Nanobody substitutions against an Erythrobacteraceae HPt domain-containing protein

The target is an HPt domain-containing protein from Erythrobacteraceae, possibly one domain of the full protein.

Target sequence: MKGRPPVDDPIEEETDPELRALFEQRRQASLDAVDAALASHSIDAEQKQEIAELLHQVTGVAAYFGEADLGERCRVDERRLLQSADQQETRQLLEMLRPRLAGCETPPS

Starting nanobody, numbered sequentially along the chain: QVQLVESGGGLVQPGGSLRLSCAASGFTPDLALFAWFRQAPGKEREGVSWLFTDYDYATYVDSVKDRFTISRHNANNTVYLQMNMLKPEDTAIYYCAAAERIDLIDLNTGPYYWGQGTQVTVSS

Here is the predicted structure of the unmutated complex.
């Protein structure tokens, strides 16, 4: 039997379950890191770098799993996070990012 | 402008091994996916192996799964296909393929950047 590349349809139920699990794990790890940073008294450069690396991993395959909007936001927010020097700006960025990682609501657009 | 260059093809006896290389050049964006495809005489080109770079995750078609290994060297965008226990049915032109971080990637069709191919012949 030939291998299991995904079919061409973007929202096919058949996907690579191992790859999906890795994607969901990295999405959850991103959310956990964001929550930890928001709980901190001060968000330092190491936390920002950690979150940026996790967002990078989410970006890479998000569209493949039908999460193209999430992927684009992670790509943009990765860059903004690494450029942010202000605690208030950083916190606001993470507060806006958090619901997208959690999948809680459709954004207003 | 990404260029992919394969090397390492050749003639090998059944049961032998060969290592293909694919070097990416002329390029600055991150590549989210590397793949190897092959096309045997008279057949359609088919995917063989895929490497999702951010996850260091590899997947394979069943016919090669225990014999071939896709891998990547850090920092130089060079991808390899280690082919062991080669059979005459593995005879094909092998193509390296790569994809940027783009929406709607289909593993069988891309969009991909393609190499020019390297011939692998398994014969006594």
């Amino acid at each position: 039997m030939k291998g299991r590349p995904p079919v061409d349809d973007p929202i096919e139920e058949e996907t690579d379950p191992e790859l999906r699990a890795l994607f969901e794990q990295r999405r959850q790890a991103s959310l956990d890191a964001v929550d930890a940073a928001l709980a901190s008294h001060s968000i330092d450069a190491e936390q920002k770098q950690e979150i940026a690396e996790l967002l990078h991993q989410v970006t890479g395959v998000a569209a493949y799993f039908g999460e193209a909007d999430l992927g684009e936001r992670c790509r943009v927010d990765e860059r903004r996070l690494l450029q942010s020097a202000d605690q208030q700006e950083t916190r606001q960025l993470l507060e806006m990012l958090r619901p997208r990682l959690a999948g809680c609501e459709t954004p207003p657009s | 402008q990404v260029q992919l260059v394969e090397s390492g093809g050749g003639l090998v006896q059944p049961g032998g091994s060969l290592r293909l290389s694919c070097a990416a050049s002329g390029f600055t964006p991150d590549l989210a996916l590397f793949a190897w495809f092959r096309q045997a005489p008279g057949k359609e080109r088919e995917g063989v192996s895929w490497l999702f770079t951010d996850y260091d995750y590899a997947t394979y078609v069943d016919s090669v799964k225990d014999r071939f290994t896709i891998s990547r060297h850090n920092a130089n965008n060079t991808v390899y296909l280690q082919m062991n226990m080669l059979k005459p049915e593995d005879t094909a032109i092998y193509y390296c393929a790569a994809a940027e971080r783009i929406d709607l990637i289909d593993l069988n069709t891309g969009p991909y950047y393609w190499g020019q191919g390297t011939q692998v012949t398994v014969s006594s």

All structures and binding effects described here come from computed models of the complex, not from measurements.

The first trial makes Y55Q in the binder's CDR2. Y55 lies against target residues L19, L22, F23, R26, Q57 and V61, and hydrogen bonds to the backbone of Q57. Predicted affinity decreases, and the variant has no reliable binding pose. Glutamine can form hydrogen bonds, but it probably cannot replace a ring on this largely hydrophobic patch.

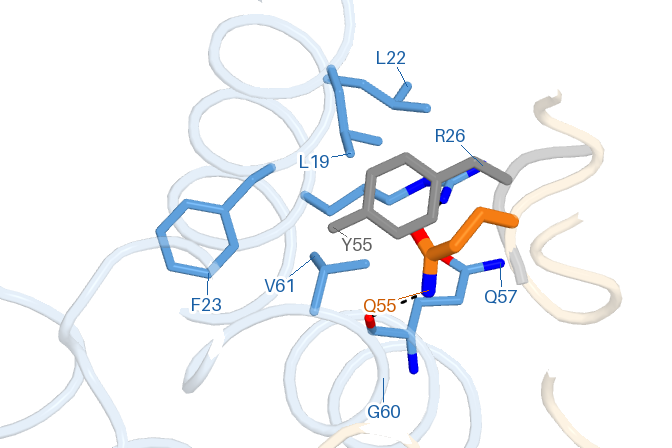
Y55Q, with the old side chain in gray, the new one in orange, and target residues including L19, F23 and V61 in blue. Dashes in these pictures mark polar contacts in a single prediction; the text goes by what most predictions agree on, which may be fewer bonds.

The second trial, Y55I, puts a branched aliphatic side chain on the same patch. Predicted affinity is about the same, so the starting design remains the running best. The pose shifts and I55 rests only on target L22. Binder D54 leaves target Q57 to pack against and hydrogen bond with H56, while binder T59 gains a hydrogen bond to target D16. These new contacts may offset the loss of the ring.

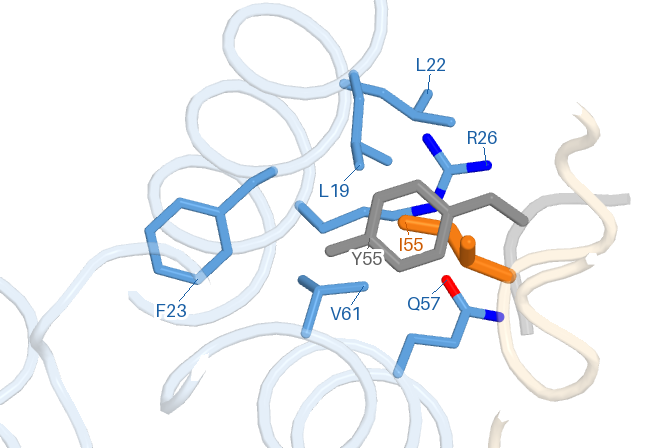
Y55I beside target L19, L22, F23 and V61.

In the third trial, D54L replaces the CDR2 aspartate that sits against target Q57. The result is a decrease in predicted affinity, with no dependable pose. A bulky nonpolar group may fit poorly beside this polar part of the target.

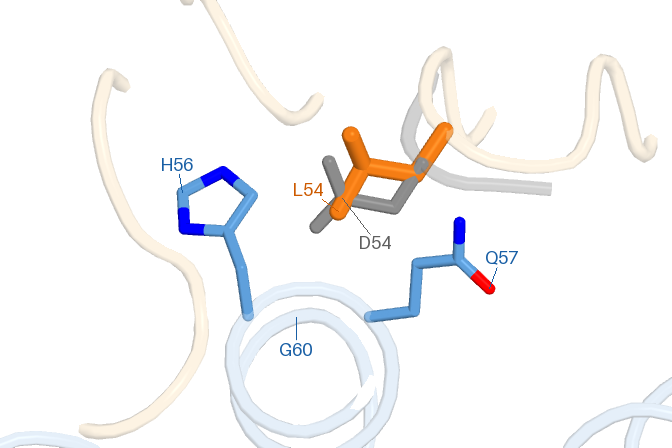
D54L near target H56, Q57 and G60.

The fourth trial, Y55S, exchanges the tyrosine covering target L19, F23 and V61 for serine. Predicted affinity decreases, and the binder cannot be placed with confidence. Serine keeps a hydroxyl but is likely too short and polar to cover the patch.

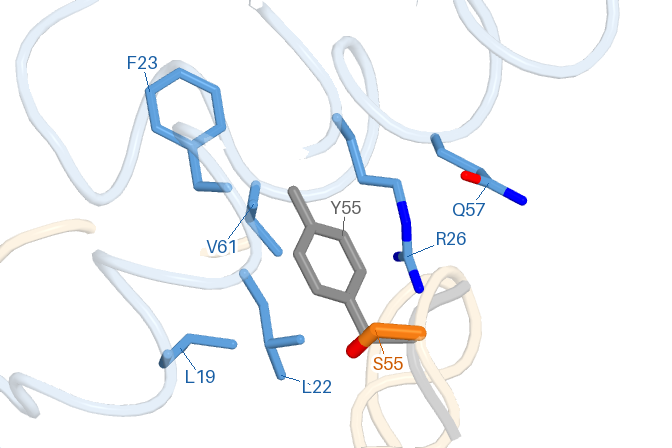
Y55S laid onto the earlier pose, with target L19, F23, Q57 and V61.

The fifth trial makes Y57R. This CDR2 tyrosine hydrogen bonds to target D16 and E18 and lies against both, as well as L19 and L22. Predicted affinity decreases, and no trustworthy pose emerges. Arginine complements the two acids in charge, but that apparently does not replace a ring that also meets the leucines.

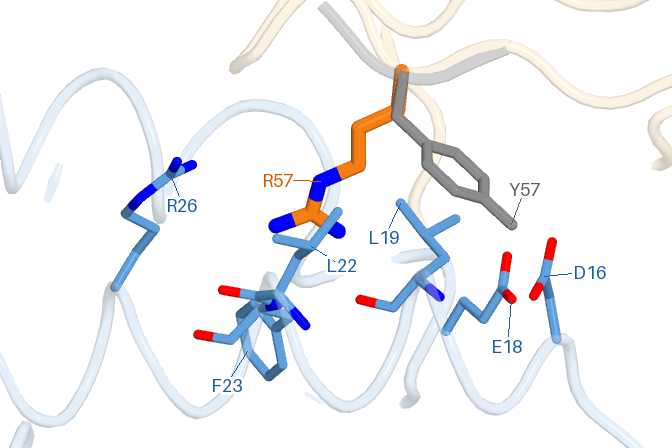
Y57R laid onto the earlier pose, with target D16, E18, L19 and L22.

The sixth trial moves to CDR3 with I105P, where the isoleucine only grazes target Y64. Predicted affinity increases, and this variant becomes the running best. P105 makes just glancing contact with target A63 and Y64, so the contacts do not explain the gain. Proline restricts the backbone and may help hold the loop in a useful shape.

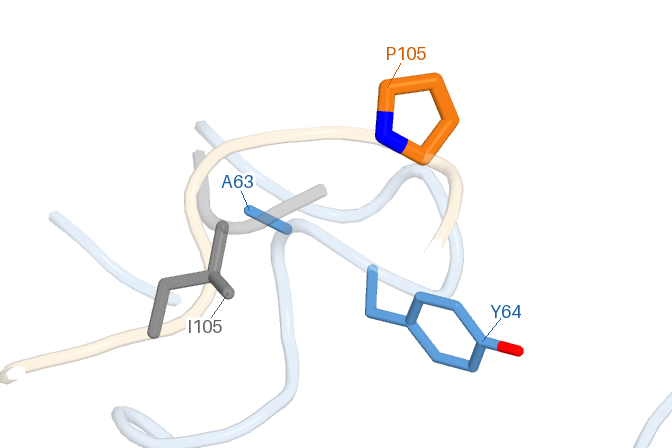
I105P near target A63 and Y64, with the old binder laid onto the new pose.

With P105 carried forward, the seventh trial is Y57K, at the tyrosine that bonds to target D16 and E18 and touches L19 and L22. There is a large decrease in predicted affinity, and the pose is uncertain. As with arginine, a flexible positive side chain seems a poor replacement for a flat ring with a hydroxyl.

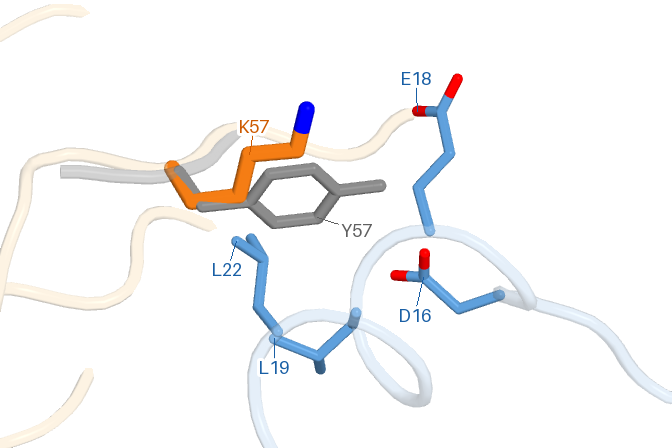
Y57K laid onto the earlier pose, with target D16, E18, L19 and L22.

The eighth trial tests Y55R. In the running best, Y55 contacts target L19, F23, R26, Q57 and V61 and keeps its bond to the Q57 backbone. Predicted affinity decreases sharply, with no credible pose. Arginine would bring a charge onto a hydrophobic surface and close to the like-charged target R26, and both are probably unfavorable.

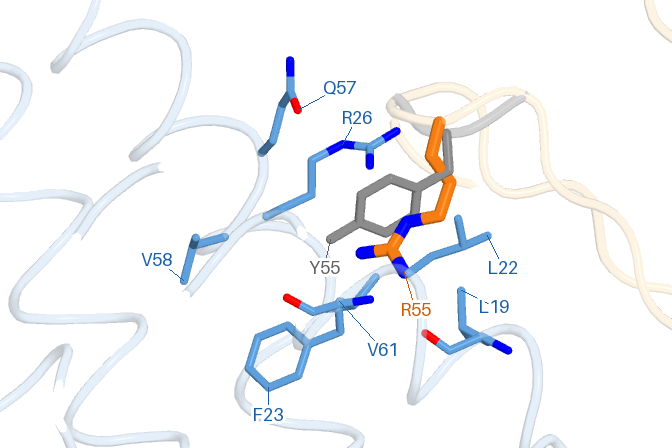
Y55R laid onto the earlier pose, with target L19, F23, R26 and V61.

In the ninth trial, Y57D puts an acid in place of the tyrosine bonded to target D16 and E18. Predicted affinity decreases by a wide margin, and the model gives no firm placement. Aspartate lacks the ring and likely repels the two target acids. Neither sign of charge has matched tyrosine here.

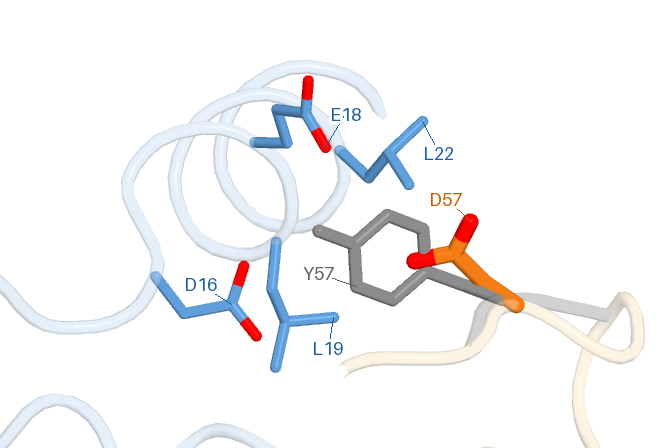
Y57D laid onto the earlier pose, with target D16, E18, L19 and L22.

The tenth trial, F52M, changes the CDR2 phenylalanine that rests on target L19 and V61. Predicted affinity decreases, again without a reliable pose. Methionine is also hydrophobic, which suggests that the rigidity or flat shape of the ring matters too.

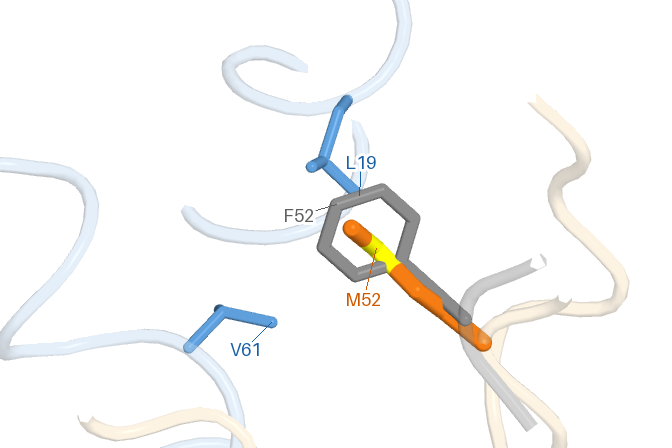
F52M beside target L19 and V61.

The eleventh trial makes L107I at the CDR3 leucine lying against target Y64. Here predicted affinity decreases. I107 still contacts Y64, but the pose shifts. Moving the branch closer to the backbone may change how the loop sits against the target ring.

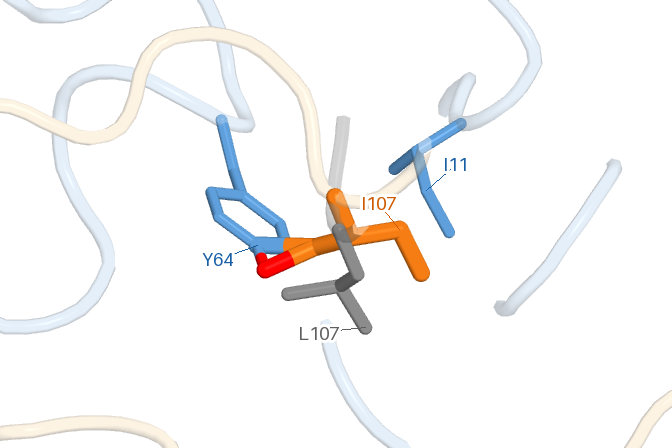
L107I with target I11 and Y64.

The twelfth trial is R101Y, also in CDR3. In the running best, the arginine lies against target T59. Predicted affinity increases, and the substitution joins I105P in the running best. Y101 rests on target R75, and three other binder residues gain contacts with the target: A32 with G60, F52 with Y64, and I102 with V61. Binder Y57 loses its contact with target L22. Replacing a positive charge near R75 with a ring that can lie along it plausibly lets the binder settle closer.

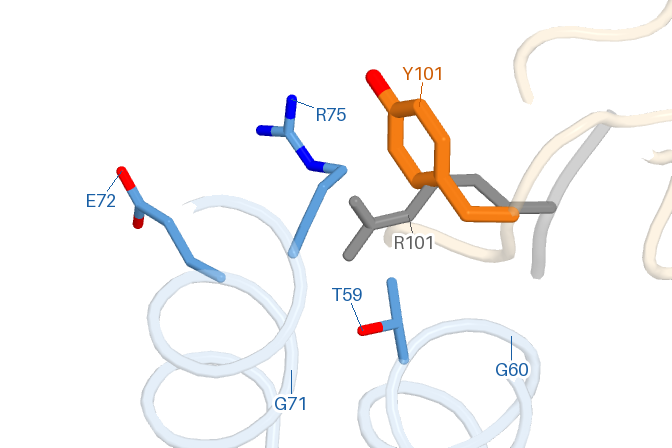
R101Y among target T59, G60, E72 and R75.

The thirteenth trial repeats Y57D on this background, where the tyrosine hydrogen bonds to target D16 and touches D16, E18 and L19. The decrease in predicted affinity is again large, and no convincing pose appears. The added contacts elsewhere evidently do not offset losing the ring and placing an acid beside two others.

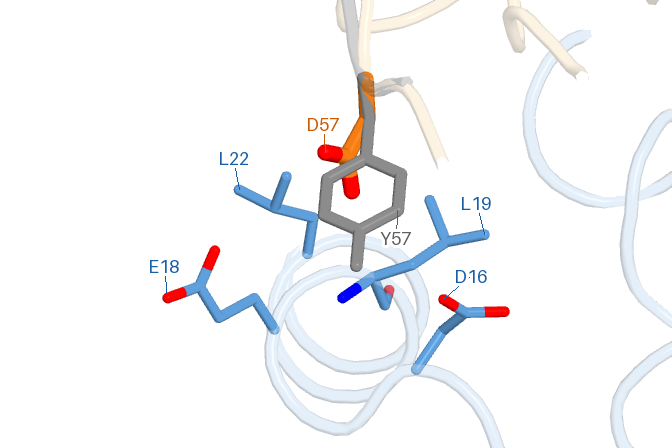
Y57D laid onto the earlier pose, with target D16, E18, L19 and L22.

In the fourteenth trial, A32G removes the CDR1 methyl group that sits on target G60. Predicted affinity decreases. G32 has no stable contact with the target, and the pose shifts. Binder D30 loses target H56, F52 loses target Y64, and binder T59 loses a hydrogen bond to target D16. In exchange, binder Y57 regains target L22 and Y101 reaches target H56 and G60. The methyl probably helps seat the binder where the target's glycine leaves the helix surface open.

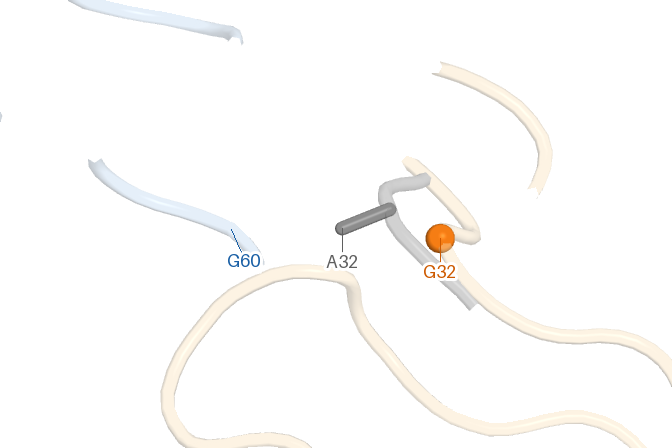
A32G opposite target G60.

The fifteenth trial, D54G, removes the side chain that lies against target Q57. Predicted affinity is essentially unchanged, and the running best keeps D54. The backbone of G54 hydrogen bonds to target R26, while binder Y57 picks up target L22 and Y101 picks up target G60. Taken with D54L, this suggests that the aspartate is dispensable but that a larger hydrophobic group is unwelcome.

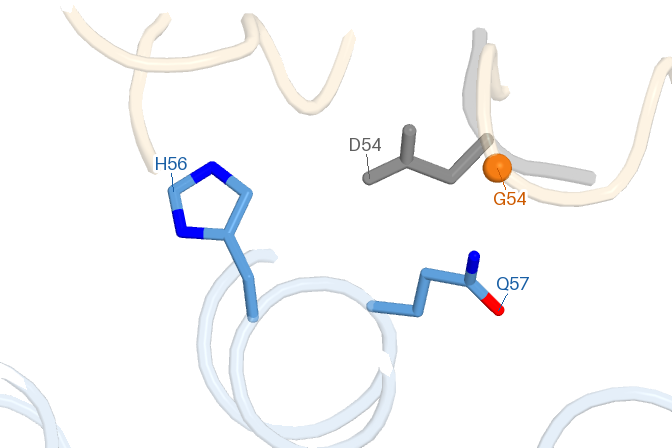
D54G near target H56 and Q57.

The sixteenth trial makes L104S in CDR3, where the leucine only brushes target A63 and Y64. Predicted affinity increases, so S104 is carried forward with Y101 and P105. Serine touches the same two residues just as lightly, leaving the gain unexplained by contacts. A small polar side chain may simply suit a position that buries little against the target.

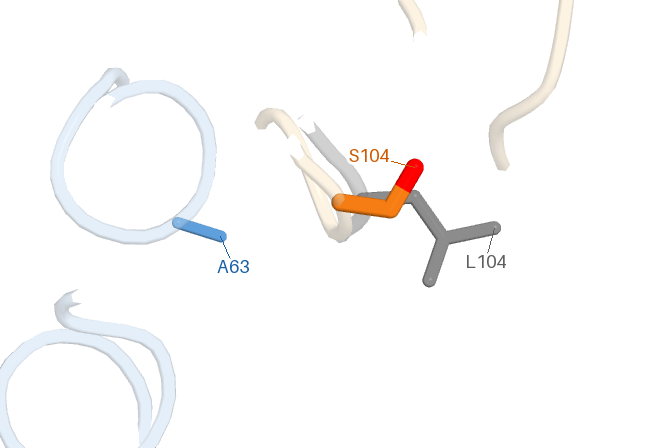
L104S near target A63.

The seventeenth trial is Y55H. The tyrosine here spans target L19, L22, F23, R26, Q57 and V61 and bonds to the Q57 backbone. Predicted affinity decreases steeply. The pose shifts, H55 contacts only target L22, and binder D54 loses both its backbone hydrogen bond to target R26 and its contact with Q57. A smaller, more polar ring seems inadequate. Isoleucine also kept only L22, but it is hydrophobic and came with new contacts elsewhere, which may explain the difference.

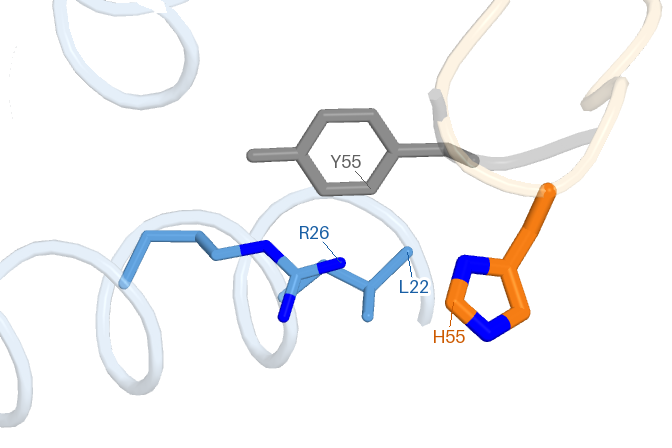
H55 and the original Y55 near target L22 and R26, with the old binder laid onto the new pose for Y55H.

The eighteenth trial, L107F, enlarges the residue resting on target Y64. A large decrease in predicted affinity follows. F107 still contacts Y64, but binder F52 no longer does, so the ring may disturb the packing that the two share. With L107I, this points to a need for leucine's particular shape.

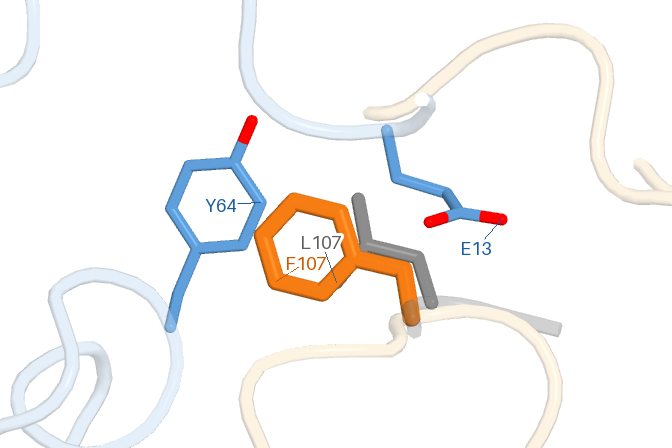
L107F with target E13 and Y64.

The nineteenth trial makes Y101I at the tyrosine lying on target R75. Predicted affinity decreases, and the running best keeps Y101. I101 touches target T59 and G60 as well as R75, so touching more residues is not enough. An aromatic face probably pairs better with the arginine's guanidinium group than an aliphatic chain does.

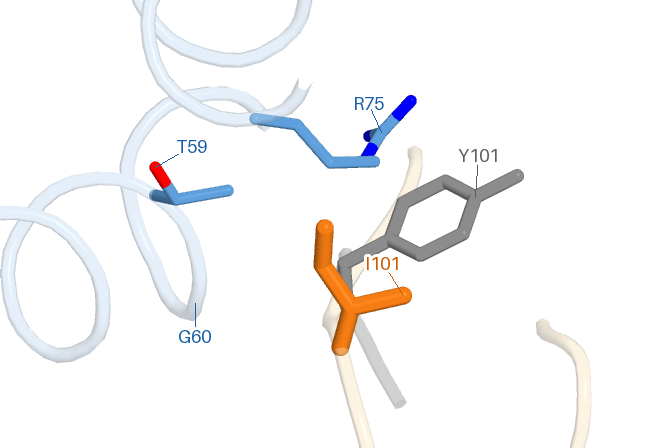
Y101I beside target T59, G60 and R75.

The best design overall is R101Y/L104S/I105P, with all three substitutions in CDR3. Its predicted affinity shows a large increase over the start, although the modelled interface is only moderately confident.

Final sequence: QVQLVESGGGLVQPGGSLRLSCAASGFTPDLALFAWFRQAPGKEREGVSWLFTDYDYATYVDSVKDRFTISRHNANNTVYLQMNMLKPEDTAIYYCAAAEYIDSPDLNTGPYYWGQGTQVTVSS

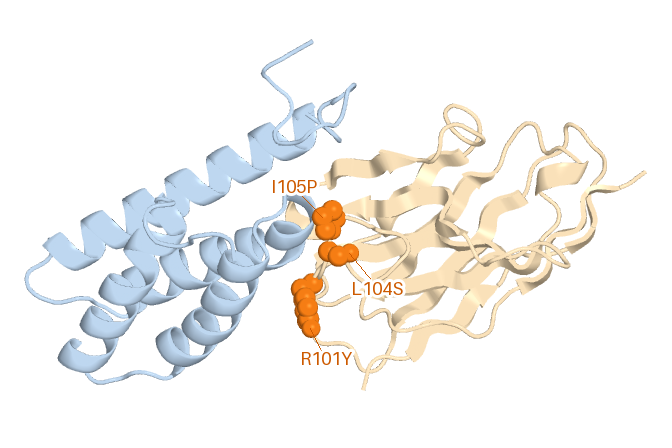
The final complex, with the target in pale blue, the binder in pale orange, and the side chains that differ from the start as orange spheres.

Against this target, the predictions favor an aromatic CDR2 over the helical surface around target L19, F23 and V61. Binder Y55 covers the most of it and bonds to the target's Q57 backbone. Only isoleucine matches it, in a different pose, while the polar and charged replacements all fare worse. Binder Y57 suits the place where target D16 and E18 meet L19, and binder T59 adds a hydrogen bond to D16. Binder F52 links target L19, V61 and Y64, and its ring is preferred to methionine. Binder position 54 accepts aspartate or glycine, either of which can offer a backbone hydrogen bond to target R26.

On the rest of the interface, the predictions favor alanine at binder position 32 against target G60, tyrosine at 101 against target R75, and leucine at 107 against target Y64. Binder D30 touches target H56, and binder I102 rests on target V61 and Y64 with a backbone-to-backbone hydrogen bond to G60, though neither is varied here. At the edge of the contact, serine at binder position 104 and proline at 105 are preferred to the original aliphatic residues. The models argue against charges at binder positions 55 and 57, even ones that look complementary, and against leucine at 54, glycine at 32, arginine or isoleucine at 101, and isoleucine or phenylalanine at 107.